Nanobody substitutions against a putative phage-related transcriptional factor

The binder covers a surface of strands and neighbouring helices on a putative phage-related transcriptional factor from Clostridium, where hydrophobic side chains lie among charged ones. The starting nanobody reaches it mainly through its CDR3 loop, with further contacts from CDR1 and the framework.

Target sequence: MIKIYISDLLGKYKKNQAWLAQETGIRPASISNFYYEKVKRIELDQLEAIYKAFKQLDKNIKFTDIINIVDNEEKAKD

Starting nanobody: EVQLVESGGGLVQPGGSLTLSCAASGSSSSIYLAAWYRQAPGKKRELVAGISLYVVTNYMDSVKGRFTISRDNAKNSVYLQMNSLRAEDTAVYYCAALLLDRRSRRIDFSYWGQGTLVTVSS

In silico complex, binder last:
């Protein structure tokens, strides 16, 4: 279904949730919900802010590096 | 409820062309991010192409120059133009999308189509 890669990206760039909250202006509780994938939706402004934060670290970042559609078979097997 | 409806699959000879389409039903939501995936029997599902509101986001290397992803926002639809088809392109192709609700400015997580079979055989 949907994979949110925020935990993977923070690990990749050696950043933490506090950094992301500071860079985006998003409340820490919301960042935590994205980190642990506890959401079924995201506000457009939040997604764009997260994208801009990671783009500072990697100019080749794409929206699909942050949130993407994974195949149902992988999700169903978990 | 919003549905994705895929069409355009079929049997085609090597070197041939097909256009796959994926339409999202519903007037209040638009496709924010869409992707085409494919899965051949016994193989892992792979991302073929992706597109956002503004830009093509990805093509897998083996289809670059042969496949083109595009969108028609007025029809709330995404297309995959497949040219110069090869036997290894044989797979079930899936459309997946994230939908933006324009009123709430919220992106609801993903809808999947049922898949459309593309067979490339001489």
């Amino acid at each position: 279904m949907i994979k949110i890669y925020i935990s993977d990206l923070l690990g990749k760039y050696k950043k933490n949730q506090a950094w992301l909250a500071q860079e985006t202006g998003i409340r820490p509780a919301s960042i935590s919900n994205f980190y642990y994938e506890k959401v079924k939706r995201i506000e457009l402004d939040q997604l764009e802010a997260i994208y801009k934060a990671f783009k500072q670290l990697d100019k080749n970042i794409k929206f699909t590096d942050i949130i993407n559609i994974v195949d149902n078979e992988e999700k169903a097997k978990d | 409820e919003v549905q994705l409806v895929e069409s355009g699959g079929g049997l085609v000879q090597p070197g041939g062309s097909l256009t796959l389409s994926c339409a999202a039903s519903g007037s209040s939501s638009s496709i924010y991010l869409a992707a085409w995936y494919r899965q051949a029997p016994g193989k892992k599902r792979e991302l073929v192409a992706g597109i956002s509101l503004y830009v093509v986001t990805n093509y897998m290397d083996s289809v670059k120059g042969r496949f083109t992803i595009s969108r028609d926002n007025a029809k709330n639809s995404v297309y995959l133009q497949m040219n110069s088809l090869r036997a290894e392109d044989t797979a079930v192709y899936y459309c997946a999308a994230l939908l933006l609700d324009r009123r709430s400015r919220r992106i609801d997580f993903s809808y999947w189509g049922q898949g459309t079979l593309v067979t490339v055989s001489s």

Numbering runs sequentially along each chain and follows no antibody scheme. All structures and binding effects here are computed, so experiments might show something different.

1. Q: What does histidine in place of Phe109 in the binder's CDR3 do? A: The candidate scores below the starting design. Phe109 lies against target Ile2, Ile4, Ile67 and the stretch from Val39 to Ile42, with a backbone hydrogen bond to Lys40. Histidine yields no reliable pose; its ring may be too polar for this largely hydrophobic pocket.

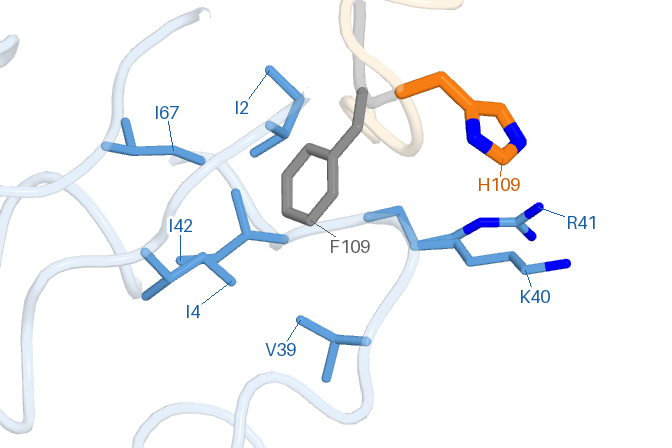
Histidine (orange) in place of Phe109 (gray), overlaid on the earlier pose, with target residues including Ile2, Ile4 and Ile42 in blue. In every panel, a dashed line is a polar contact in that particular model; some don't hold up in repeat predictions, and the text doesn't count them.

2. Q: How does isoleucine in place of Arg106 in CDR3 fare? A: It is predicted to improve binding, and this candidate becomes the current lead. Arginine forms a salt bridge with target Glu43 but sits near the like-charged Arg41. Isoleucine gives up the bridge and still touches Arg41. Relief of repulsion may help, as may a β-branched side chain suited to an extended backbone.

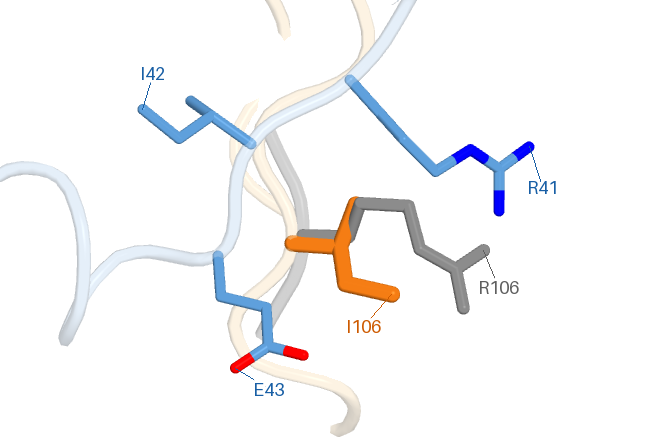
Isoleucine in place of Arg106, beside target Arg41, Ile42 and Glu43.

3. Q: What about tryptophan in place of Ala96 with phenylalanine in place of Leu100, both in CDR3? A: The pair ranks far lower than the current lead. Ala96 grazes target Ile69, and Leu100 rests on target Leu44. The candidate's placement is uncertain; either larger ring might crowd the interface.

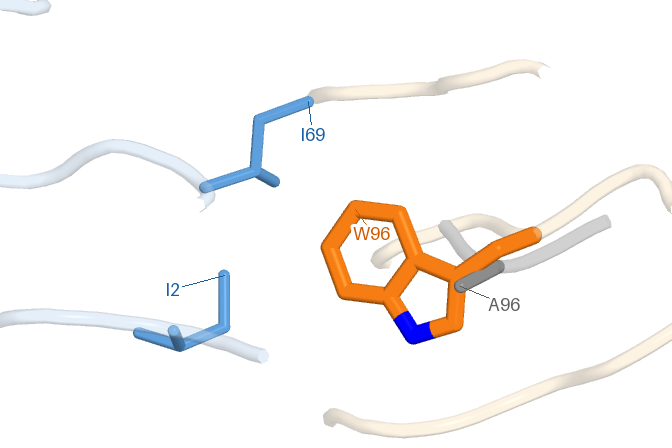
Tryptophan in place of Ala96, near target Ile2 and Ile69.

4. Q: What follows from leucine in place of Phe109? A: The modelled interaction gets much weaker, and no dependable pose emerges. Leucine is hydrophobic, so the target pocket around Ile4 and Ile42 seems also to need the size or flatness of phenylalanine.

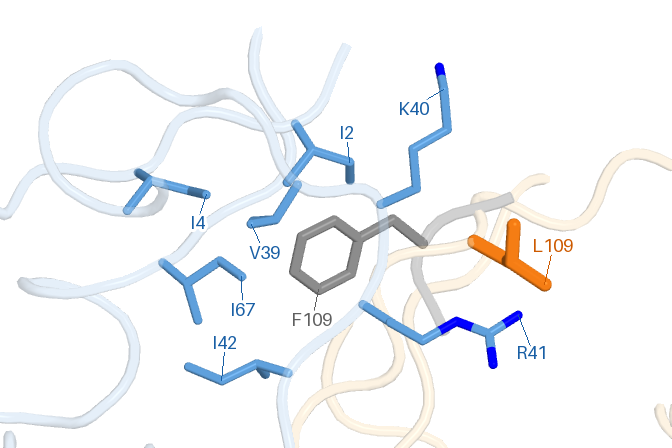
Leucine in place of Phe109, overlaid on the earlier pose among target Ile4, Ile42 and Ile67.

5. Q: How does valine in place of Ile107 in CDR3 compare? A: It scores far below the current lead. Ile107 both packs against target Ile42 and hydrogen-bonds to it, backbone to backbone. Valine's contacts are unclear, but being one carbon smaller, it may leave a gap.

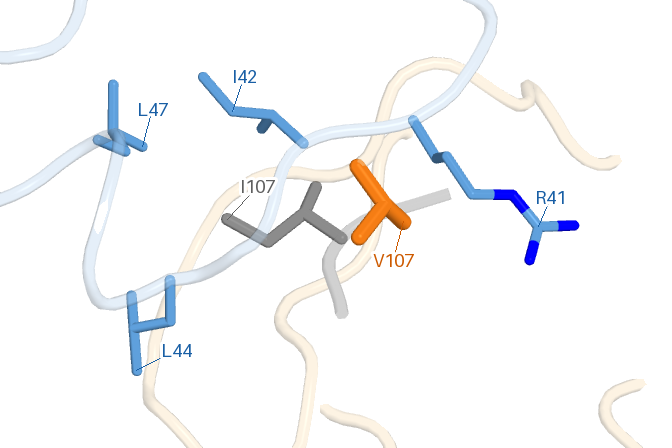
Valine in place of Ile107, overlaid on the earlier pose near target Ile42 and Leu44.

6. Q: What happens with aspartate in place of Phe109? A: This is expected to be a much weaker binder. It cannot be positioned reliably, but burying a negative charge among the target isoleucines that surround the ring would probably be costly.

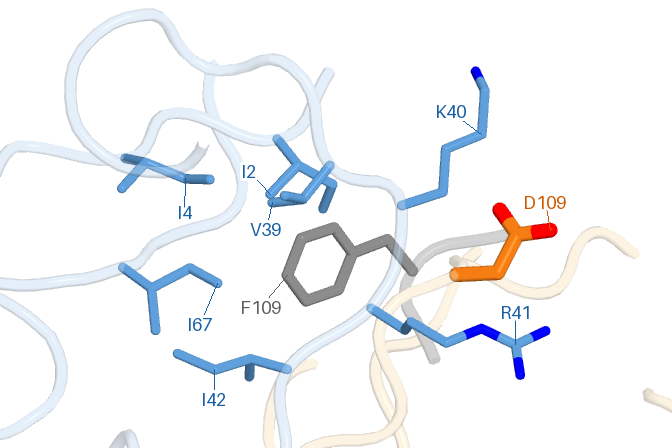
Aspartate in place of Phe109, overlaid on the earlier pose among target Ile2, Ile4 and Ile42.

7. Q: What about leucine in place of Tyr32 in CDR1 with glutamate in place of Phe109? A: The candidate ranks far lower. Tyr32 touches target Leu47 in the current lead, and the new contacts are uncertain. Losing Phe109 could explain the drop by itself, so the effect of Leu32 is unknown.

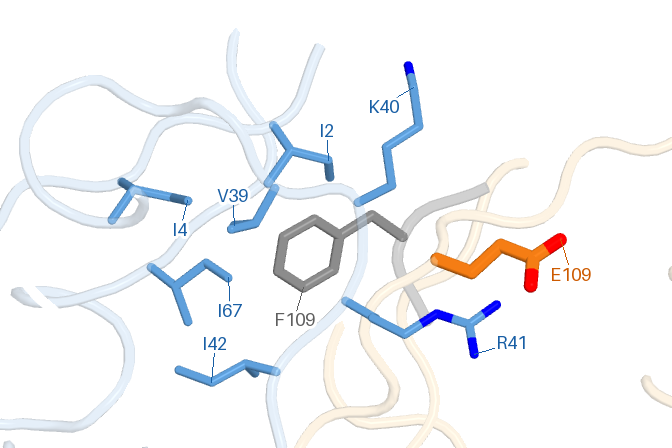
Glutamate in place of Phe109, overlaid on the earlier pose among target Ile2, Ile4 and Ile42.

8. Q: What does asparagine in place of Leu33 in CDR1 do? A: It is predicted to impair binding severely. Leu33 lies against target Asn68 and Ile69. Asparagine gives no trustworthy pose, and its polar amide is plausibly a poor partner for Ile69.

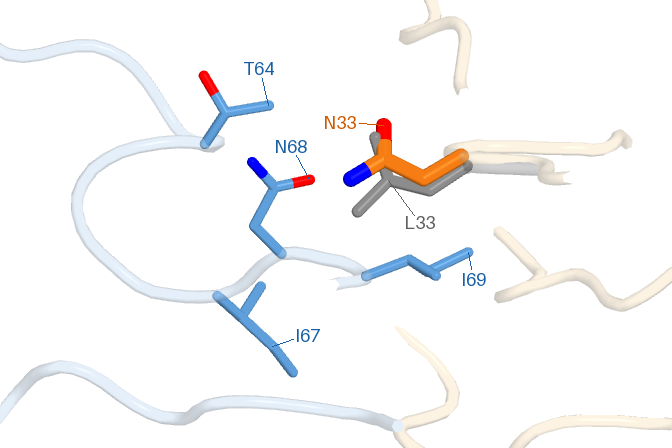
Asparagine in place of Leu33, overlaid on the earlier pose near target Asn68 and Ile69.

9. Q: How do phenylalanine in place of Ala35 in CDR1 and aspartate in place of Ser110 in CDR3 fare? A: Together they score far below the current lead. Ala35 sits against target Ile69, while Ser110 only brushes target Lys40. The ring may lack room, but with two substitutions and an uncertain pose, neither can be singled out.

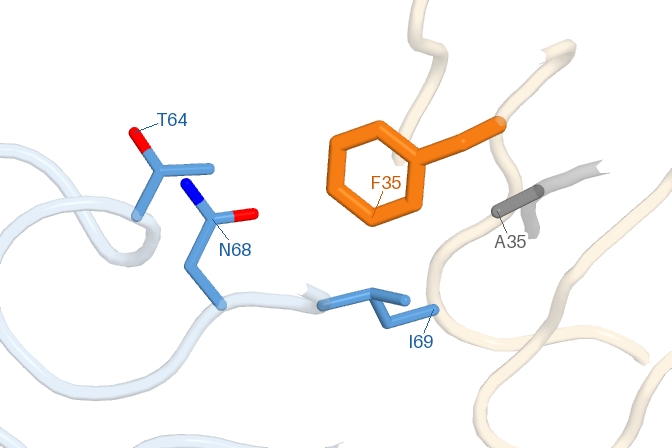
Phenylalanine in place of Ala35, near target Thr64, Asn68 and Ile69.

10. Q: What follows from proline in place of Leu100? A: The modelled interaction gets far weaker. Leu100 covers target Leu44, whereas proline has no well-defined placement. It may sacrifice that contact or distort the CDR3 backbone.

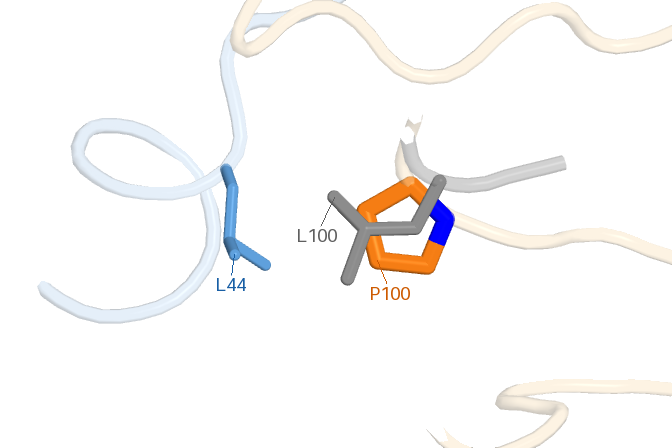
Proline in place of Leu100, beside target Leu44.

11. Q: What about proline in place of Leu53 with glutamate in place of Val56, both in CDR2? A: The candidate ranks higher and becomes the current lead. Neither old residue touches the target consistently. Now Pro53 meets target Phe63, while Glu56 lies against target Lys62 and Phe63 and hydrogen-bonds to the backbone of Phe63 and Thr64. This added patch probably explains the gain, though each substitution's share is unknown.

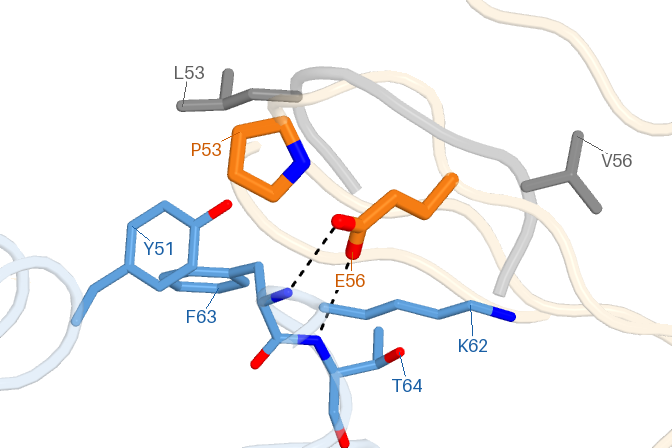
Proline in place of Leu53 and glutamate in place of Val56 near target Lys62, Phe63 and Thr64, with the old binder overlaid on the new pose.

12. Q: What happens with serine in place of Ile106 and glutamate in place of Ile107? A: A much weaker binder is expected. The backbone hydrogen bond to target Ile42 moves from binder position 107 to 106, and Glu107 merely skims target Lys40 and Arg41. The loss of Ile107's packing against target Ile42 and Leu44 may contribute, as may the shifted pairing.

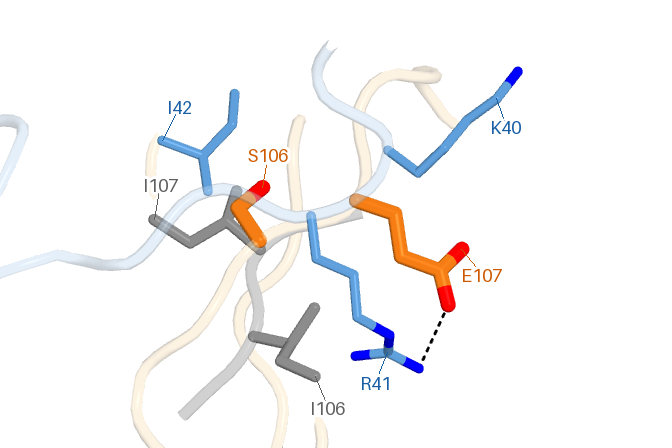
Serine in place of Ile106 and glutamate in place of Ile107 near target Lys40, Arg41 and Ile42, with the old binder overlaid on the new pose.

13. Q: How does leucine in place of Ile106 compare? A: It ranks far lower. Whereas isoleucine touches target Arg41, leucine contacts Ile42 and bonds to its backbone. Binder Ala35 and Tyr37 also lose contact with target Ile69 and Val70, respectively. An uncharged side chain is evidently not enough here; isoleucine's β-branching may keep the strands aligned.

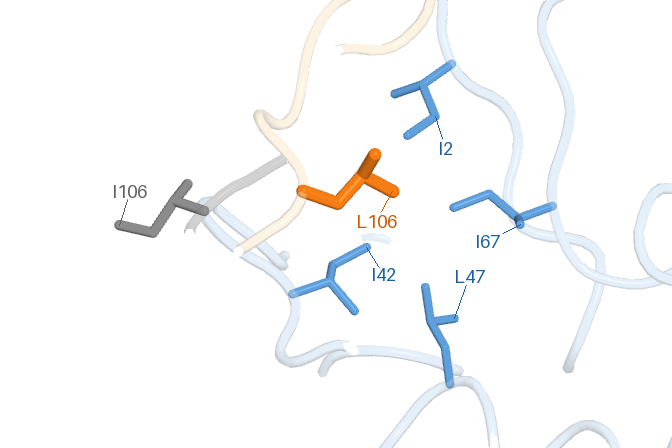
Leucine in place of Ile106 near target Ile2, Ile42 and Leu47, with the old binder overlaid on the new pose.

14. Q: What does valine in place of Leu98 in CDR3 do? A: It is predicted to impair binding greatly. Both residues touch target Ile2 and Ile69, but the pose shifts, and binder Ala35 and Tyr37 stop packing against Ile69. The shorter side chain may draw the binder into a poorer fit, despite new contacts with target Asp71.

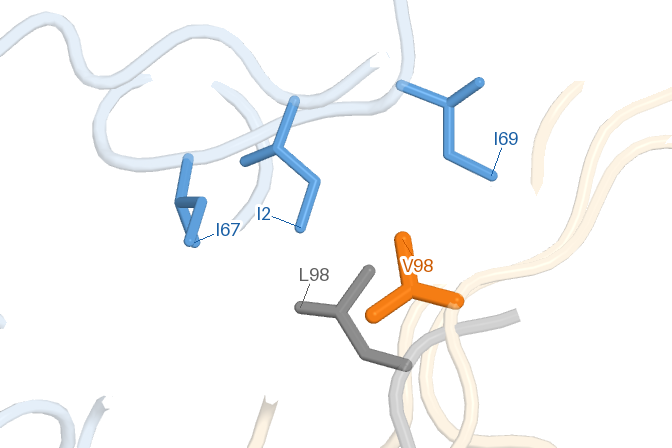
Valine in place of Leu98, near target Ile2, Ile67 and Ile69.

15. Q: What about asparagine in place of Tyr32? A: The candidate scores about level with the current lead, which keeps its tyrosine. Tyr32 contacts target Leu44, Leu47 and Phe63, while asparagine hardly reaches Phe63. The ring's contacts apparently add little.

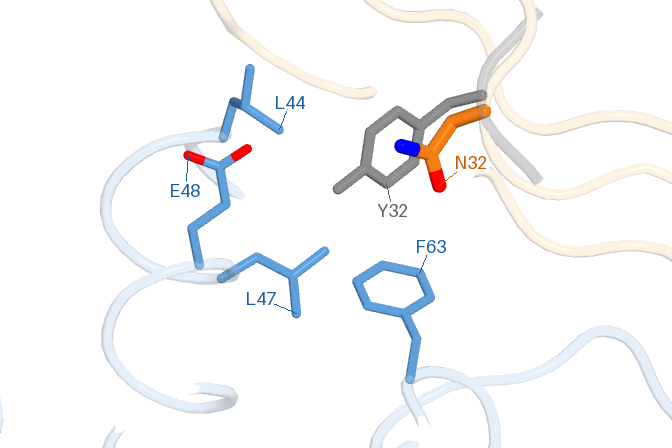
Asparagine in place of Tyr32, near target Leu44, Leu47 and Phe63.

16. Q: How does glutamate in place of Ser110 fare? A: The modelled interaction gets stronger, making this the current lead. Serine lightly touches target Met1 and Ile2, and glutamate only grazes Ile2, so the contacts do not explain the gain.

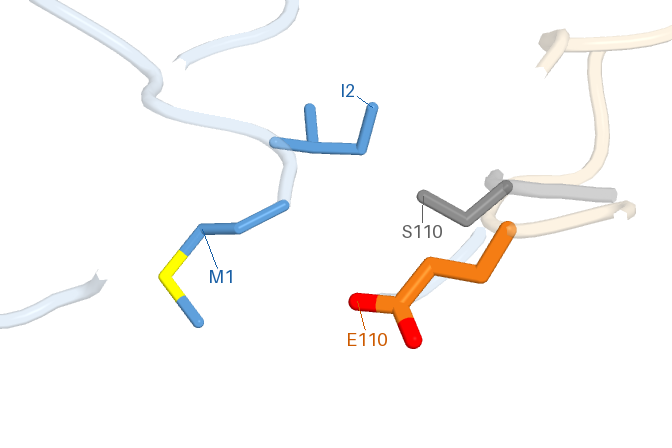
Glutamate in place of Ser110, near target Met1 and Ile2.

The best design overall is candidate 16, which carries Pro53, Glu56, Ile106 and Glu110. It ranks far higher than the start, and its interface is predicted with confidence.

Final sequence: EVQLVESGGGLVQPGGSLTLSCAASGSSSSIYLAAWYRQAPGKKRELVAGISPYVETNYMDSVKGRFTISRDNAKNSVYLQMNSLRAEDTAVYYCAALLLDRRSRIIDFEYWGQGTLVTVSS

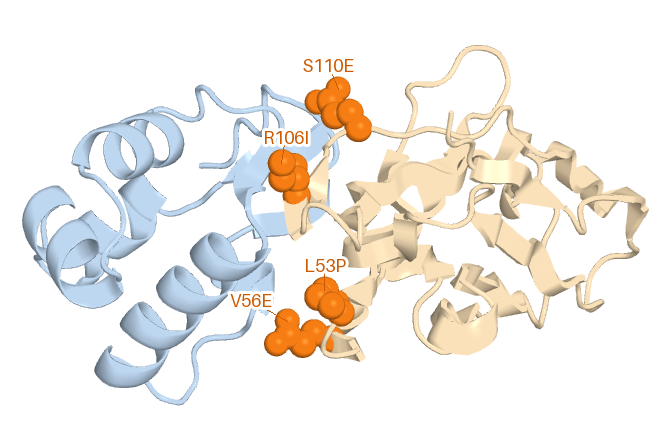
The final complex, with the target pale blue, the binder pale orange and the side chains that differ from the start as orange spheres.

The predictions favor a CDR3 that pairs its backbone with target Lys40, Ile42 and Leu44 and presents closely fitting hydrophobic side chains: phenylalanine at 109, isoleucine at 106 and 107, and leucine at 98 and 100. Binder Arg105 and Asp108, never varied, add salt bridges to target Asp45 and Arg41. The models also favor hydrophobic Leu33 against target Ile69, the Pro53 and Glu56 pair at target Phe63, and glutamate at binder position 110, while position 32 tolerates asparagine. They argue against polar residues at binder positions 33 and 109, proline at 100, and even similar hydrophobic replacements at 98, 106, 107 and 109. Charge at 107 and bulky rings at 35 or 96 also look best avoided, though that evidence comes only from paired substitutions.